# Reshaping a nanobody against an archaeal LysR-type domain

The target is an archaeal protein containing a LysR-type helix-turn-helix domain, a fold commonly used to bind DNA. The site combines loop residues, including lysines, glutamates and aromatics, with neighboring helices rich in basic side chains.

Target sequence: MAKLVPRFKIWLENENGEYIIGAGAARILEAIEETNSLKEASKKLGISYKHAWSLIKRAEKAYEIRIVDTRRGGVEKGRTYITSEGRRLLRIFNELQKAVEETVEKKMEELV

Starting nanobody: EVQLVESGGGLVQAGGSLRLSCVASGISVRFDELAWYRQPPGNERDWVATIFLKSIDYADSVKGRFTVSRDNAKNTLYLQMNSLEPEDTATYYCWDSDSEIWGQGTLVTVSS

In silico complex, binder last:
Amino acid sequence: MAKLVPRFKIWLENENGEYIIGAGAARILEAIEETNSLKEASKKLGISYKHAWSLIKRAEKAYEIRIVDTRRGGVEKGRTYITSEGRRLLRIFNELQKAVEETVEKKMEELV
Amino acid sequence: EVQLVESGGGLVQAGGSLRLSCVASGISVRFDELAWYRQPPGNERDWVATIFLKSIDYADSVKGRFTVSRDNAKNTLYLQMNSLEPEDTATYYCWDSDSEIWGQGTLVTVSS
């Protein structure tokens, strides 16, 4: 008998139903936090710089915050730093993701 | 297993139109974040568009000419390309964010 593996997805929207952040954007922000570079973050995730940028800008527009701060430093494209507001948003998403994962796992154990 | 299969590429005159399809299995085009990329001959893959739920984002170079849509019943993602230019010549790929799987691509050649 095949094993049942539950799957789920979360994302956050503003009150108007506009998409702010999901797993993809969260992974980008985590990578920016680790590297301080959108270029390096996009490489780690296997997507283009323009694609990663579009996800960040949509989140900023929908949530009406500045999520990243671009500065001129080093010898490559300007460095990209996650803001305190961006870190708070990422923390909210990650904590919600974890809570849902734990609930789903517990419920599956009860049902099977 | 996630699979993405693109089709609909071909030779078309400048100014013409073409519709590409990406048939998915192992994921849901309704709920997954999906993207179109293209790879011009001799160049890196270049982001074209992303779709997640009701949100669609386009690269500036294709805005107003390309339209992404999907058919949930057929689990298929579409790219409608209008007003094609020789610079649109490329192999077009679909990509799924969650699985990070790419399709094998479909070649579009735009002649002047």

Residues are numbered sequentially along each chain, without an antibody numbering scheme. All structures here are computer-generated, and their binding effects are predictions rather than measurements.

At the start, the nanobody's CDR1 loop meets target K9, CDR2 covers W11, Y19 and R58, and CDR3 reaches K9, R27, I47 and H51. Its framework lies against the target's S48, K50, H51 and S54. Each variant mutates the running best, initially this starting design.

## The loops around target K9, W11 and R27

The first variant combines F31L, T50K, L53K and S97H. F31 hydrogen-bonds through its backbone to target K9, T50 and S97 hydrogen-bond to target H51 and R27, and L53 rests on target W11. Our calculations indicate that these mutations strongly disfavor complex formation, so they are dropped. No reliable docking emerges. Adding lysines opposite an already basic surface may contribute.

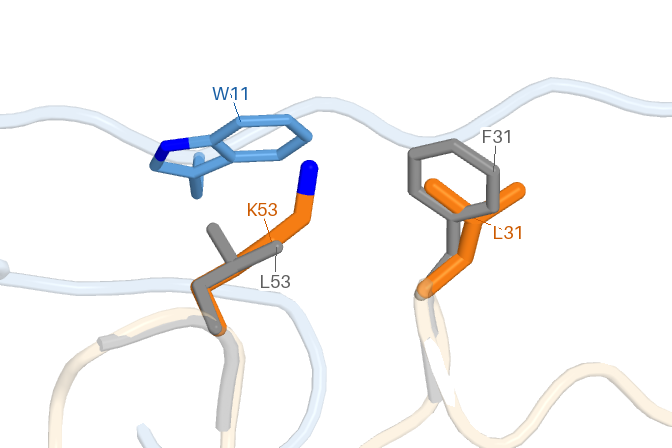
F31L and L53K near target W11, overlaid on the earlier pose, with old side chains gray, new ones orange and target residues blue. Each close-up shows one of several predicted models, with close polar atoms joined by dashes; the text goes by what most predictions agree on, which may be fewer bonds.

Next come L53P in CDR2, where leucine touches target W11, and D98F in CDR3, where aspartate forms a salt bridge with target K9. Following these mutations, the complex shows improved predicted binding, and this becomes the running best. P53 meets both W11 and Y19, F98 lies along K9, and binder E33 gains a hydrogen bond to Y19. Proline may stiffen the loop, while an aromatic ring can cover lysine's hydrocarbon stem; their separate contributions are unknown.

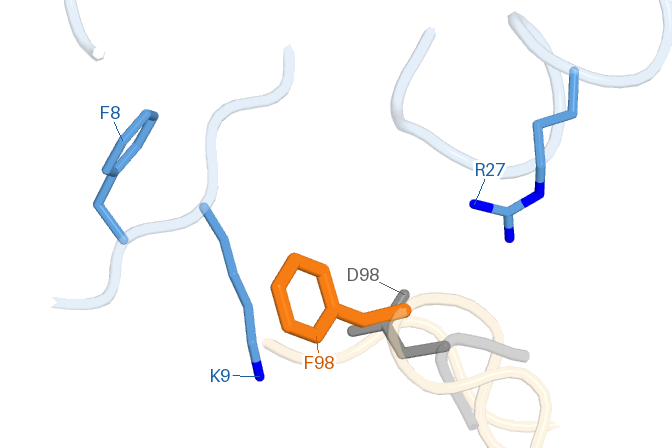
D98F with target F8, K9 and R27.

S97P and F98L alter CDR3, where S97 hydrogen-bonds to target R27 through side chain and backbone, and F98 contacts target K9. In terms of predicted binding, the pair is a large step backward. P97 only grazes R27, and L98 takes up a backbone hydrogen bond to R27 but leaves K9. Proline may distort this loop, and leucine lacks the broad face of a ring.

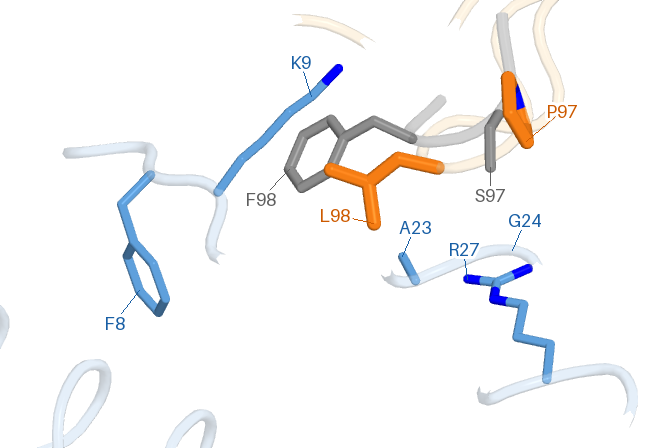
F98L and S97P with target K9, A23, G24 and R27.

## CDR2 and its neighbors along target Y19 and R58

V29I and R30E change CDR1 residues without steady target contacts, while S55N and S97M replace serines that hydrogen-bond to target R58 and R27, respectively. The models suggest that this variant binds more strongly than the running best, and all four mutations carry forward. N55 keeps a hydrogen bond to R58, adds one to the target's Y19 backbone, and nestles against its E18 and R58. M97 covers target G24, E30 brushes K9, and I29 stays clear. Asparagine's longer polar reach is a plausible contributor, although it is not tested alone.

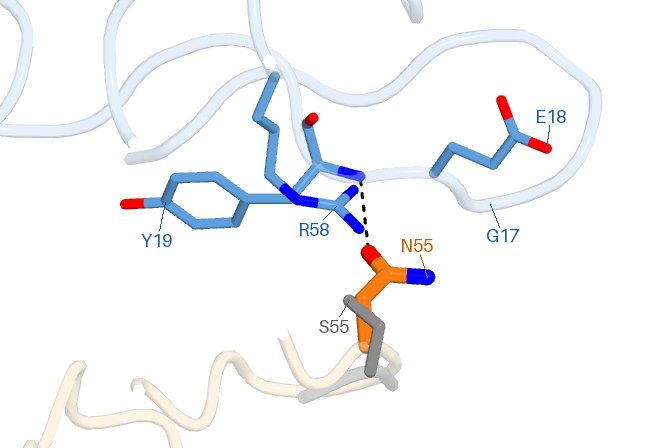
S55N with target G17, E18, Y19 and R58.

Now consider E33Q, F52L, K54F and I56R. E33 hydrogen-bonds to target Y19, F52 sits against target Y19, L55 and R58, K54 pairs with target E13, and I56 skims R58. In this model, the mutations appear to leave the binder far worse at binding, with no trustworthy placement. Losing a salt bridge, shrinking a well-surrounded ring and putting arginine near R58 could each cost something.

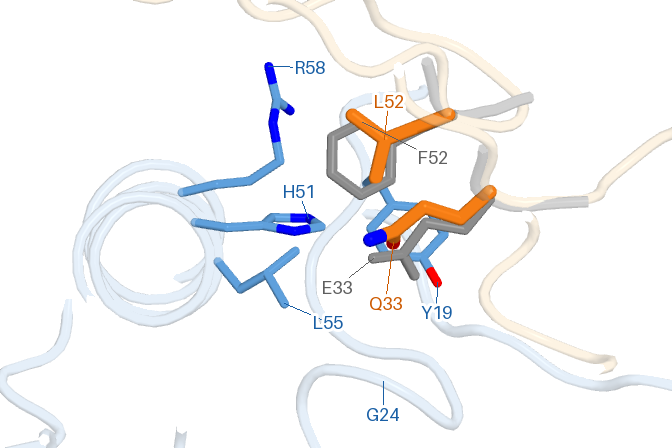
F52L and E33Q overlaid on the earlier pose, with target Y19, H51, L55 and R58.

S28V, K54L, N55R and F98Y follow. S28 and F98 touch target K9, the serine only lightly; K54 bridges to target E13, and N55 links target Y19 and R58. With these changes, the binder is expected to grip far worse, and its position is uncertain. Leucine cannot pair with E13, and arginine at 55 would probably face repulsion from R58.

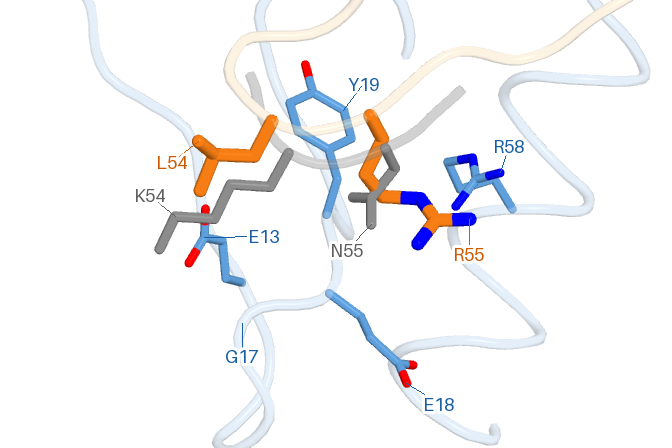
N55R and K54L with target E13, E18, Y19 and R58.

Another variant joins A35N, at a residue just reaching target H51, with F52M, N55K and D57E. The latter three original residues all contact target R58, D57 through a salt bridge. The calculations indicate that this set heavily disfavors complex formation. With no dependable structure, the cause is open, though it again removes the ring at 52 and brings positive charge toward R58.

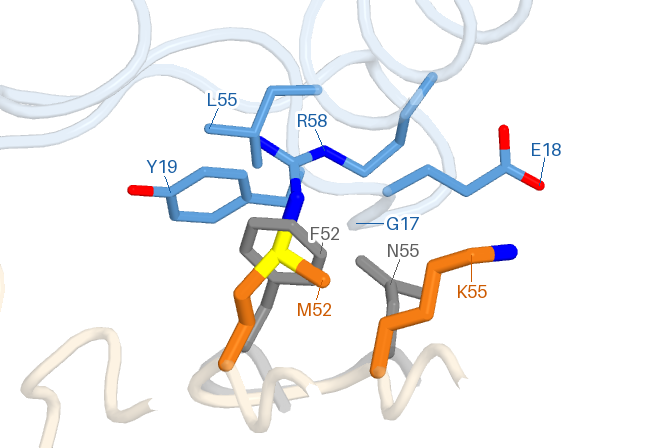
F52M and N55K with target E18, Y19, L55 and R58.

S28T, D32E, E33I and D57S change a glancing contact with target K9, a salt bridge to K9, the hydrogen bond to target Y19 and the salt bridge to target R58, respectively. After these mutations, the complex shows severely impaired predicted binding and no settled arrangement. Isoleucine's side chain cannot hydrogen-bond and serine has no charge, so lost polar anchors are a reasonable suspect.

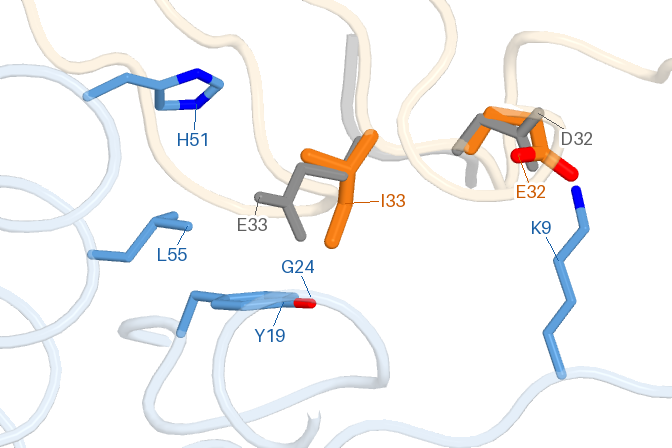
E33I and D32E overlaid on the earlier pose, with target K9, Y19 and H51.

E33L and D57Y change only the acids that meet target Y19 and R58. For predicted binding, this is a major setback from the running best, again without a credible docking. Because nothing else changes, at least one of these carboxylates probably matters, or its site cannot accommodate the replacement.

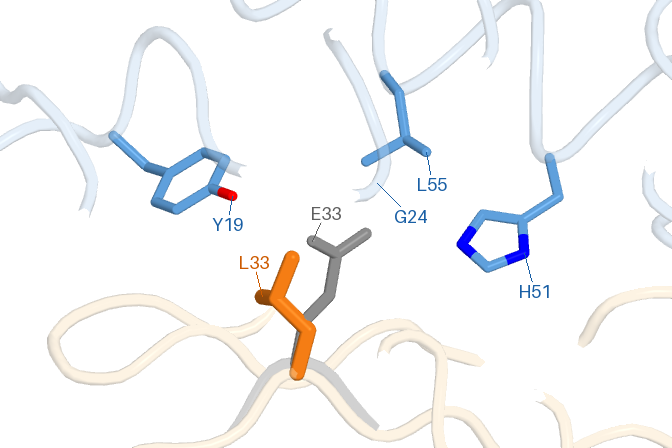
E33L with target Y19, G24, H51 and L55.

## Contacts at target H51, K9 and the Y19 patch

A35Y enlarges a residue at the edge of target H51, and F98R replaces the ring on target K9. This variant seems, by computation, to bind less strongly than the running best. Y35 does settle against H51, but R98 brings positive charge close to K9, and binder E100 loses its salt bridge with target R27. The electrostatic cost may outweigh the added packing.

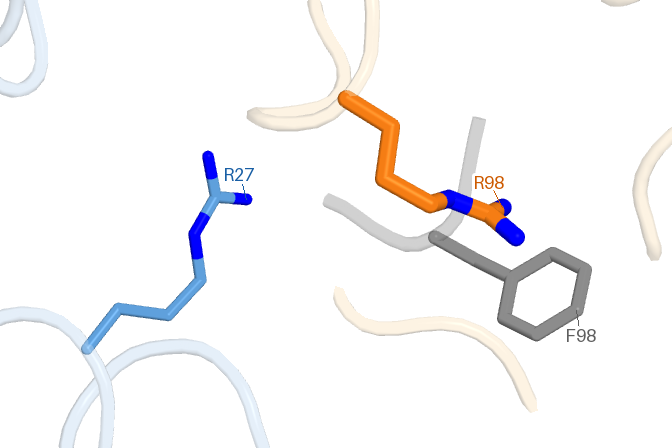
F98R with target R27, the old binder overlaid on the new pose.

F52H and N55Q alter the ring against target Y19, L55 and R58 and the amide beside it. In the model, they leave the binder much poorer at binding. H52 retains only Y19, while Q55 keeps the bond to the Y19 backbone but loses the one to R58. Histidine may be too small and polar for this patch, and glutamine too long to make both bonds.

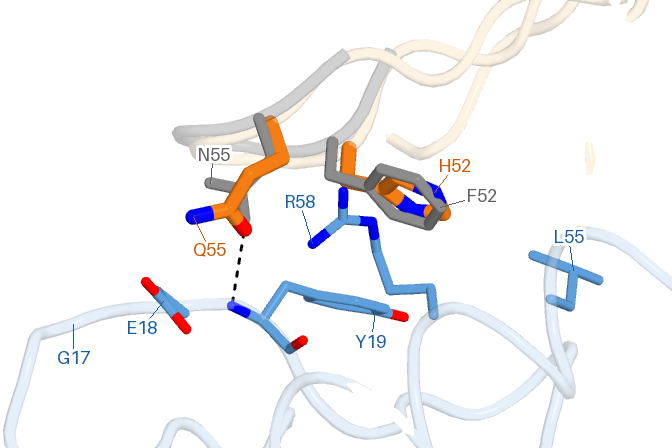
N55Q and F52H with target E18, Y19, L55 and R58.

S28D, F52V, P53V and D57P come next. S28 grazes target K9, F52 and P53 together cover target W11, Y19, L55 and R58, and D57 pairs with R58. With this set, the predicted grip is far weaker, and no convincing complex forms. Moving a proline within CDR2 could reshape it just as it loses a ring and a charge.

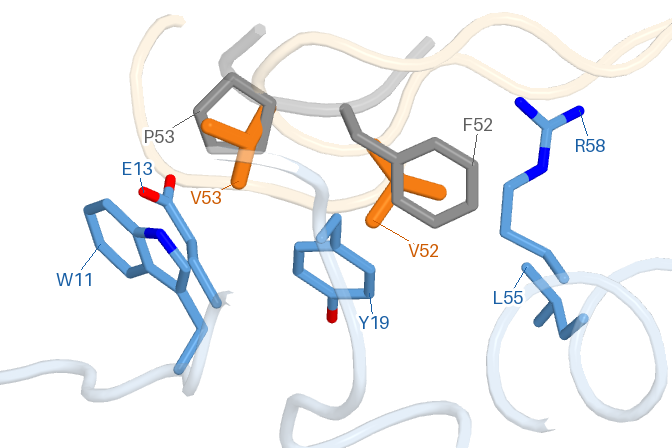
F52V and P53V with target W11, Y19, L55 and R58.

## The interface from target E13 to R27

F31D, K54R, S99N and E100D span all three loops. F31 touches target W11, K54 and E100 form salt bridges with target E13 and R27, and S99 has no lasting contact. Our calculations indicate that these mutations favor complex formation, making this the running best. D31 still meets W11, R54 keeps the E13 bridge, N99 stays free, and D100 only brushes R27. Elsewhere, binder E30 gains a backbone hydrogen bond to target K9, E33 bonds to the target's A23 backbone, and Y37 reaches target I47. The mutated residues' own contacts do not explain the gain; a subtle reseating may.

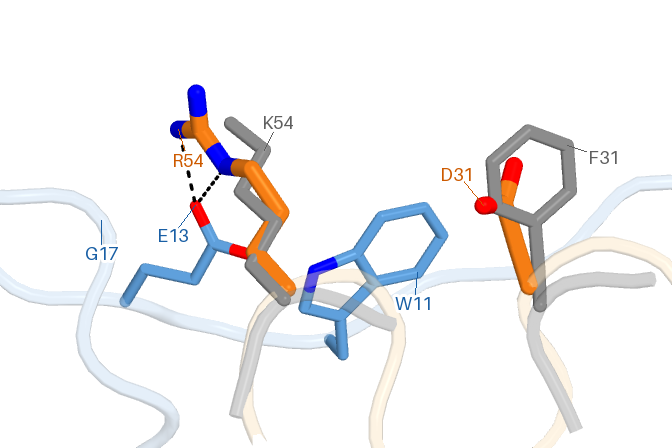
K54R and F31D with target W11, E13 and G17.

I29W, F52I, N55Y and M97H are tried on this design. I29 skims target K9, F52 and N55 occupy the target's Y19 and R58 patch, and M97 now lies among target G24, H51 and L55. Following these changes, modelled binding is badly impaired and the placement unreliable. Histidine may fit methionine's niche poorly, but the CDR2 changes could equally be responsible.

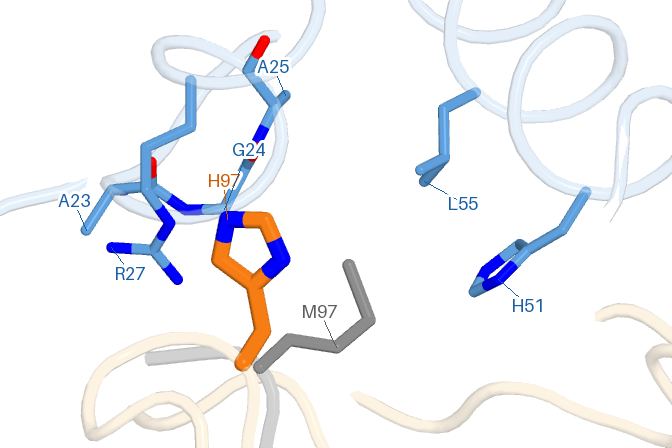
M97H overlaid on the earlier pose, with target G24, R27, H51 and L55.

P53L and F98D restore starting residues where proline touches target W11 and phenylalanine touches target K9 and A23. In predicted binding, this is a long step backward. L53 still meets W11 and D98 regains its salt bridge, but binder S28 and E30 lose their backbone hydrogen bonds to K9. This second comparison also favors proline with phenylalanine, perhaps because the pair helps seat CDR1.

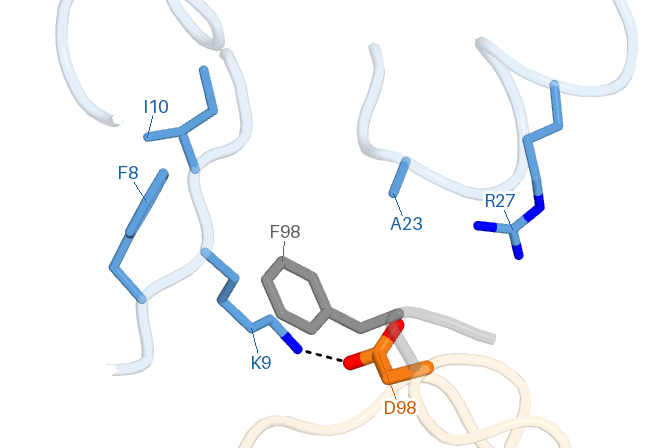
F98D with target F8, K9, A23 and R27.

S28Y, D31I, F98R and D100Y replace, in order, a backbone bond to target K9, a contact with W11, the ring on K9 and A23, and a faint touch on R27. It seems from the modelling that this variant binds more weakly than the running best. Y28 disengages, I31 meets target W11 and K9, and Y100 reaches target R27 and L45. R98 adds hydrogen bonds but again crowds K9 with like charge, which may offset them.

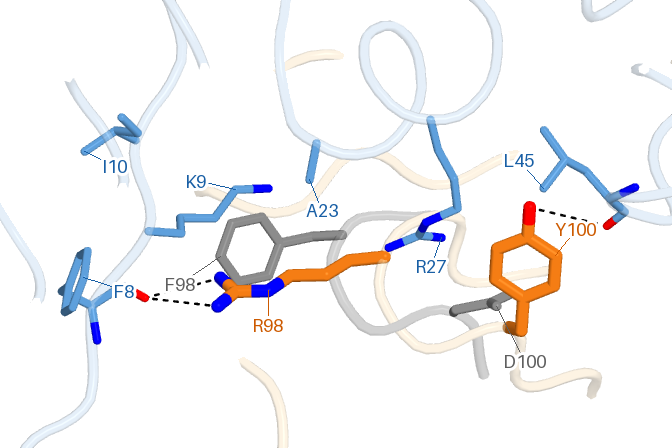
F98R and D100Y with target F8, K9, R27 and L45.

In I29V, N55S, M97Y and D100R, the outgoing I29 and D100 lightly touch target K9 and R27, N55 bonds to target G17, Y19 and R58, and M97 fills its niche. Here the model leaves the binder far less able to bind. S55 retains only R58, Y97 trades target H51 and L55 for I47, and R100 approaches the like-charged R27. Lost contacts and repulsion probably combine.

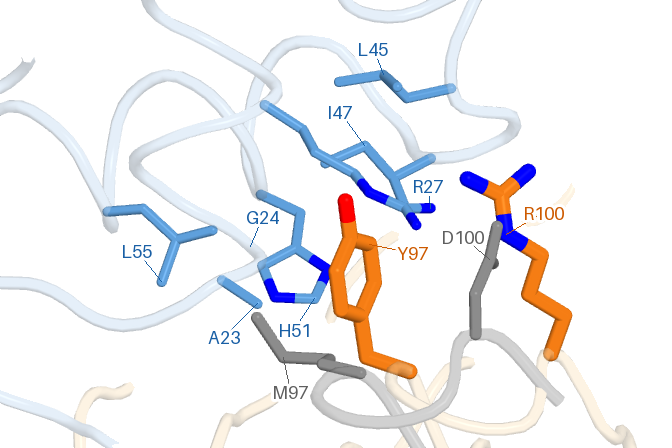
M97Y and D100R with target G24, R27, I47, H51 and L55.

I29V and N55S recur with F98Y and D100E, which change the ring on target K9 and A23 and the acid near target R27. With these mutations, the computed grip is far worse. Y98 preserves the ring's contacts and E100 restores a salt bridge to R27, yet S55 lacks the bonds to the target backbone, and CDR1 loses backbone bonds to K9. Those losses may dominate.

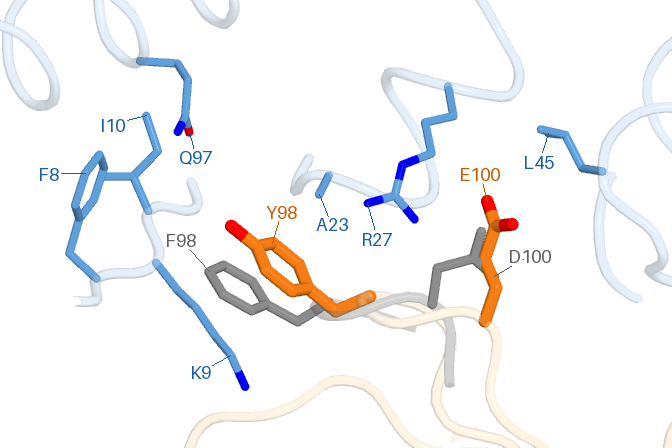
F98Y and D100E with target K9, A23 and R27.

S28G, D31T, P53L and N55S alter S28's backbone bond to target K9, the D31 and P53 contacts with target W11, and N55's hydrogen bonds. Our calculations indicate that the combination strongly disfavors complex formation. T31 bonds to K9 and L53 keeps W11, but G28 detaches, S55 again misses the target backbone, and binder E33 leaves target Y19. Weaker anchoring around Y19 is a likely contributor.

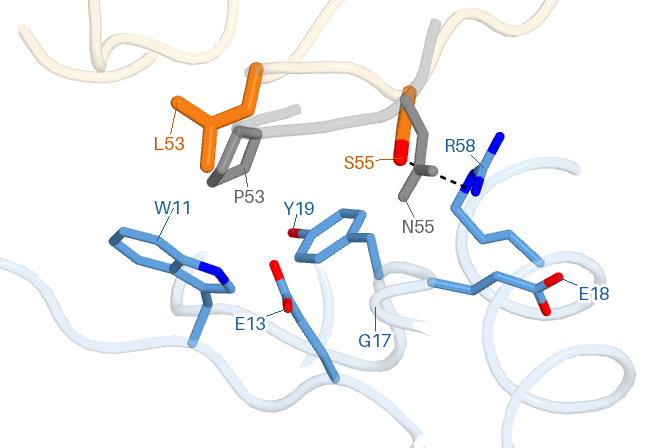
N55S and P53L with target W11, G17, Y19 and R58.

## What the target asks of a binder

The best design carries V29I, R30E, F31D, L53P, K54R, S55N, S97M, D98F, S99N and E100D. It is predicted to bind far better than the start, with a confidently modelled interface.

Final nanobody: EVQLVESGGGLVQAGGSLRLSCVASGISIEDDELAWYRQPPGNERDWVATIFPRNIDYADSVKGRFTVSRDNAKNTLYLQMNSLEPEDTATYYCWDMFNDIWGQGTLVTVSS

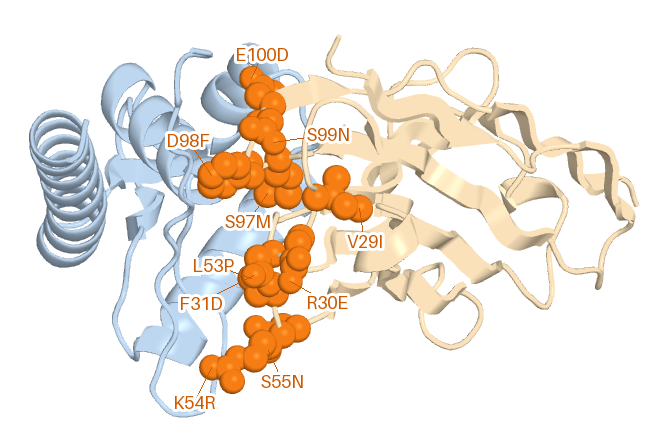
The final complex, with the target pale blue, the binder pale orange and side chains that differ from the start as orange spheres.

Mutations always came in groups, so individual preferences remain inferences. In CDR2, the predictions favor phenylalanine at 52 against target Y19, L55 and R58, proline at 53 on W11, a positive charge at 54 for E13, asparagine at 55 linking the target backbone to R58, and aspartate at 57 for R58.

In CDR1, they favor backbone bonds from 28 and 30 to target K9, aspartate at 32 to pair with it, and glutamate at 33 for Y19 and A23. In CDR3, they favor flexible, nonpolar methionine at 97 and phenylalanine at 98. Binder Y37, D46, W47, T50 and W95 hold the target's I47 to S54 stretch, though only T50 was varied.

The predictions argue against positive charge beside target K9, R27 or R58, against replacing F52 or N55, and against stripping the acids at 33 and 57. A new salt bridge is not enough to recommend a variant when packing and backbone hydrogen bonds are lost with it.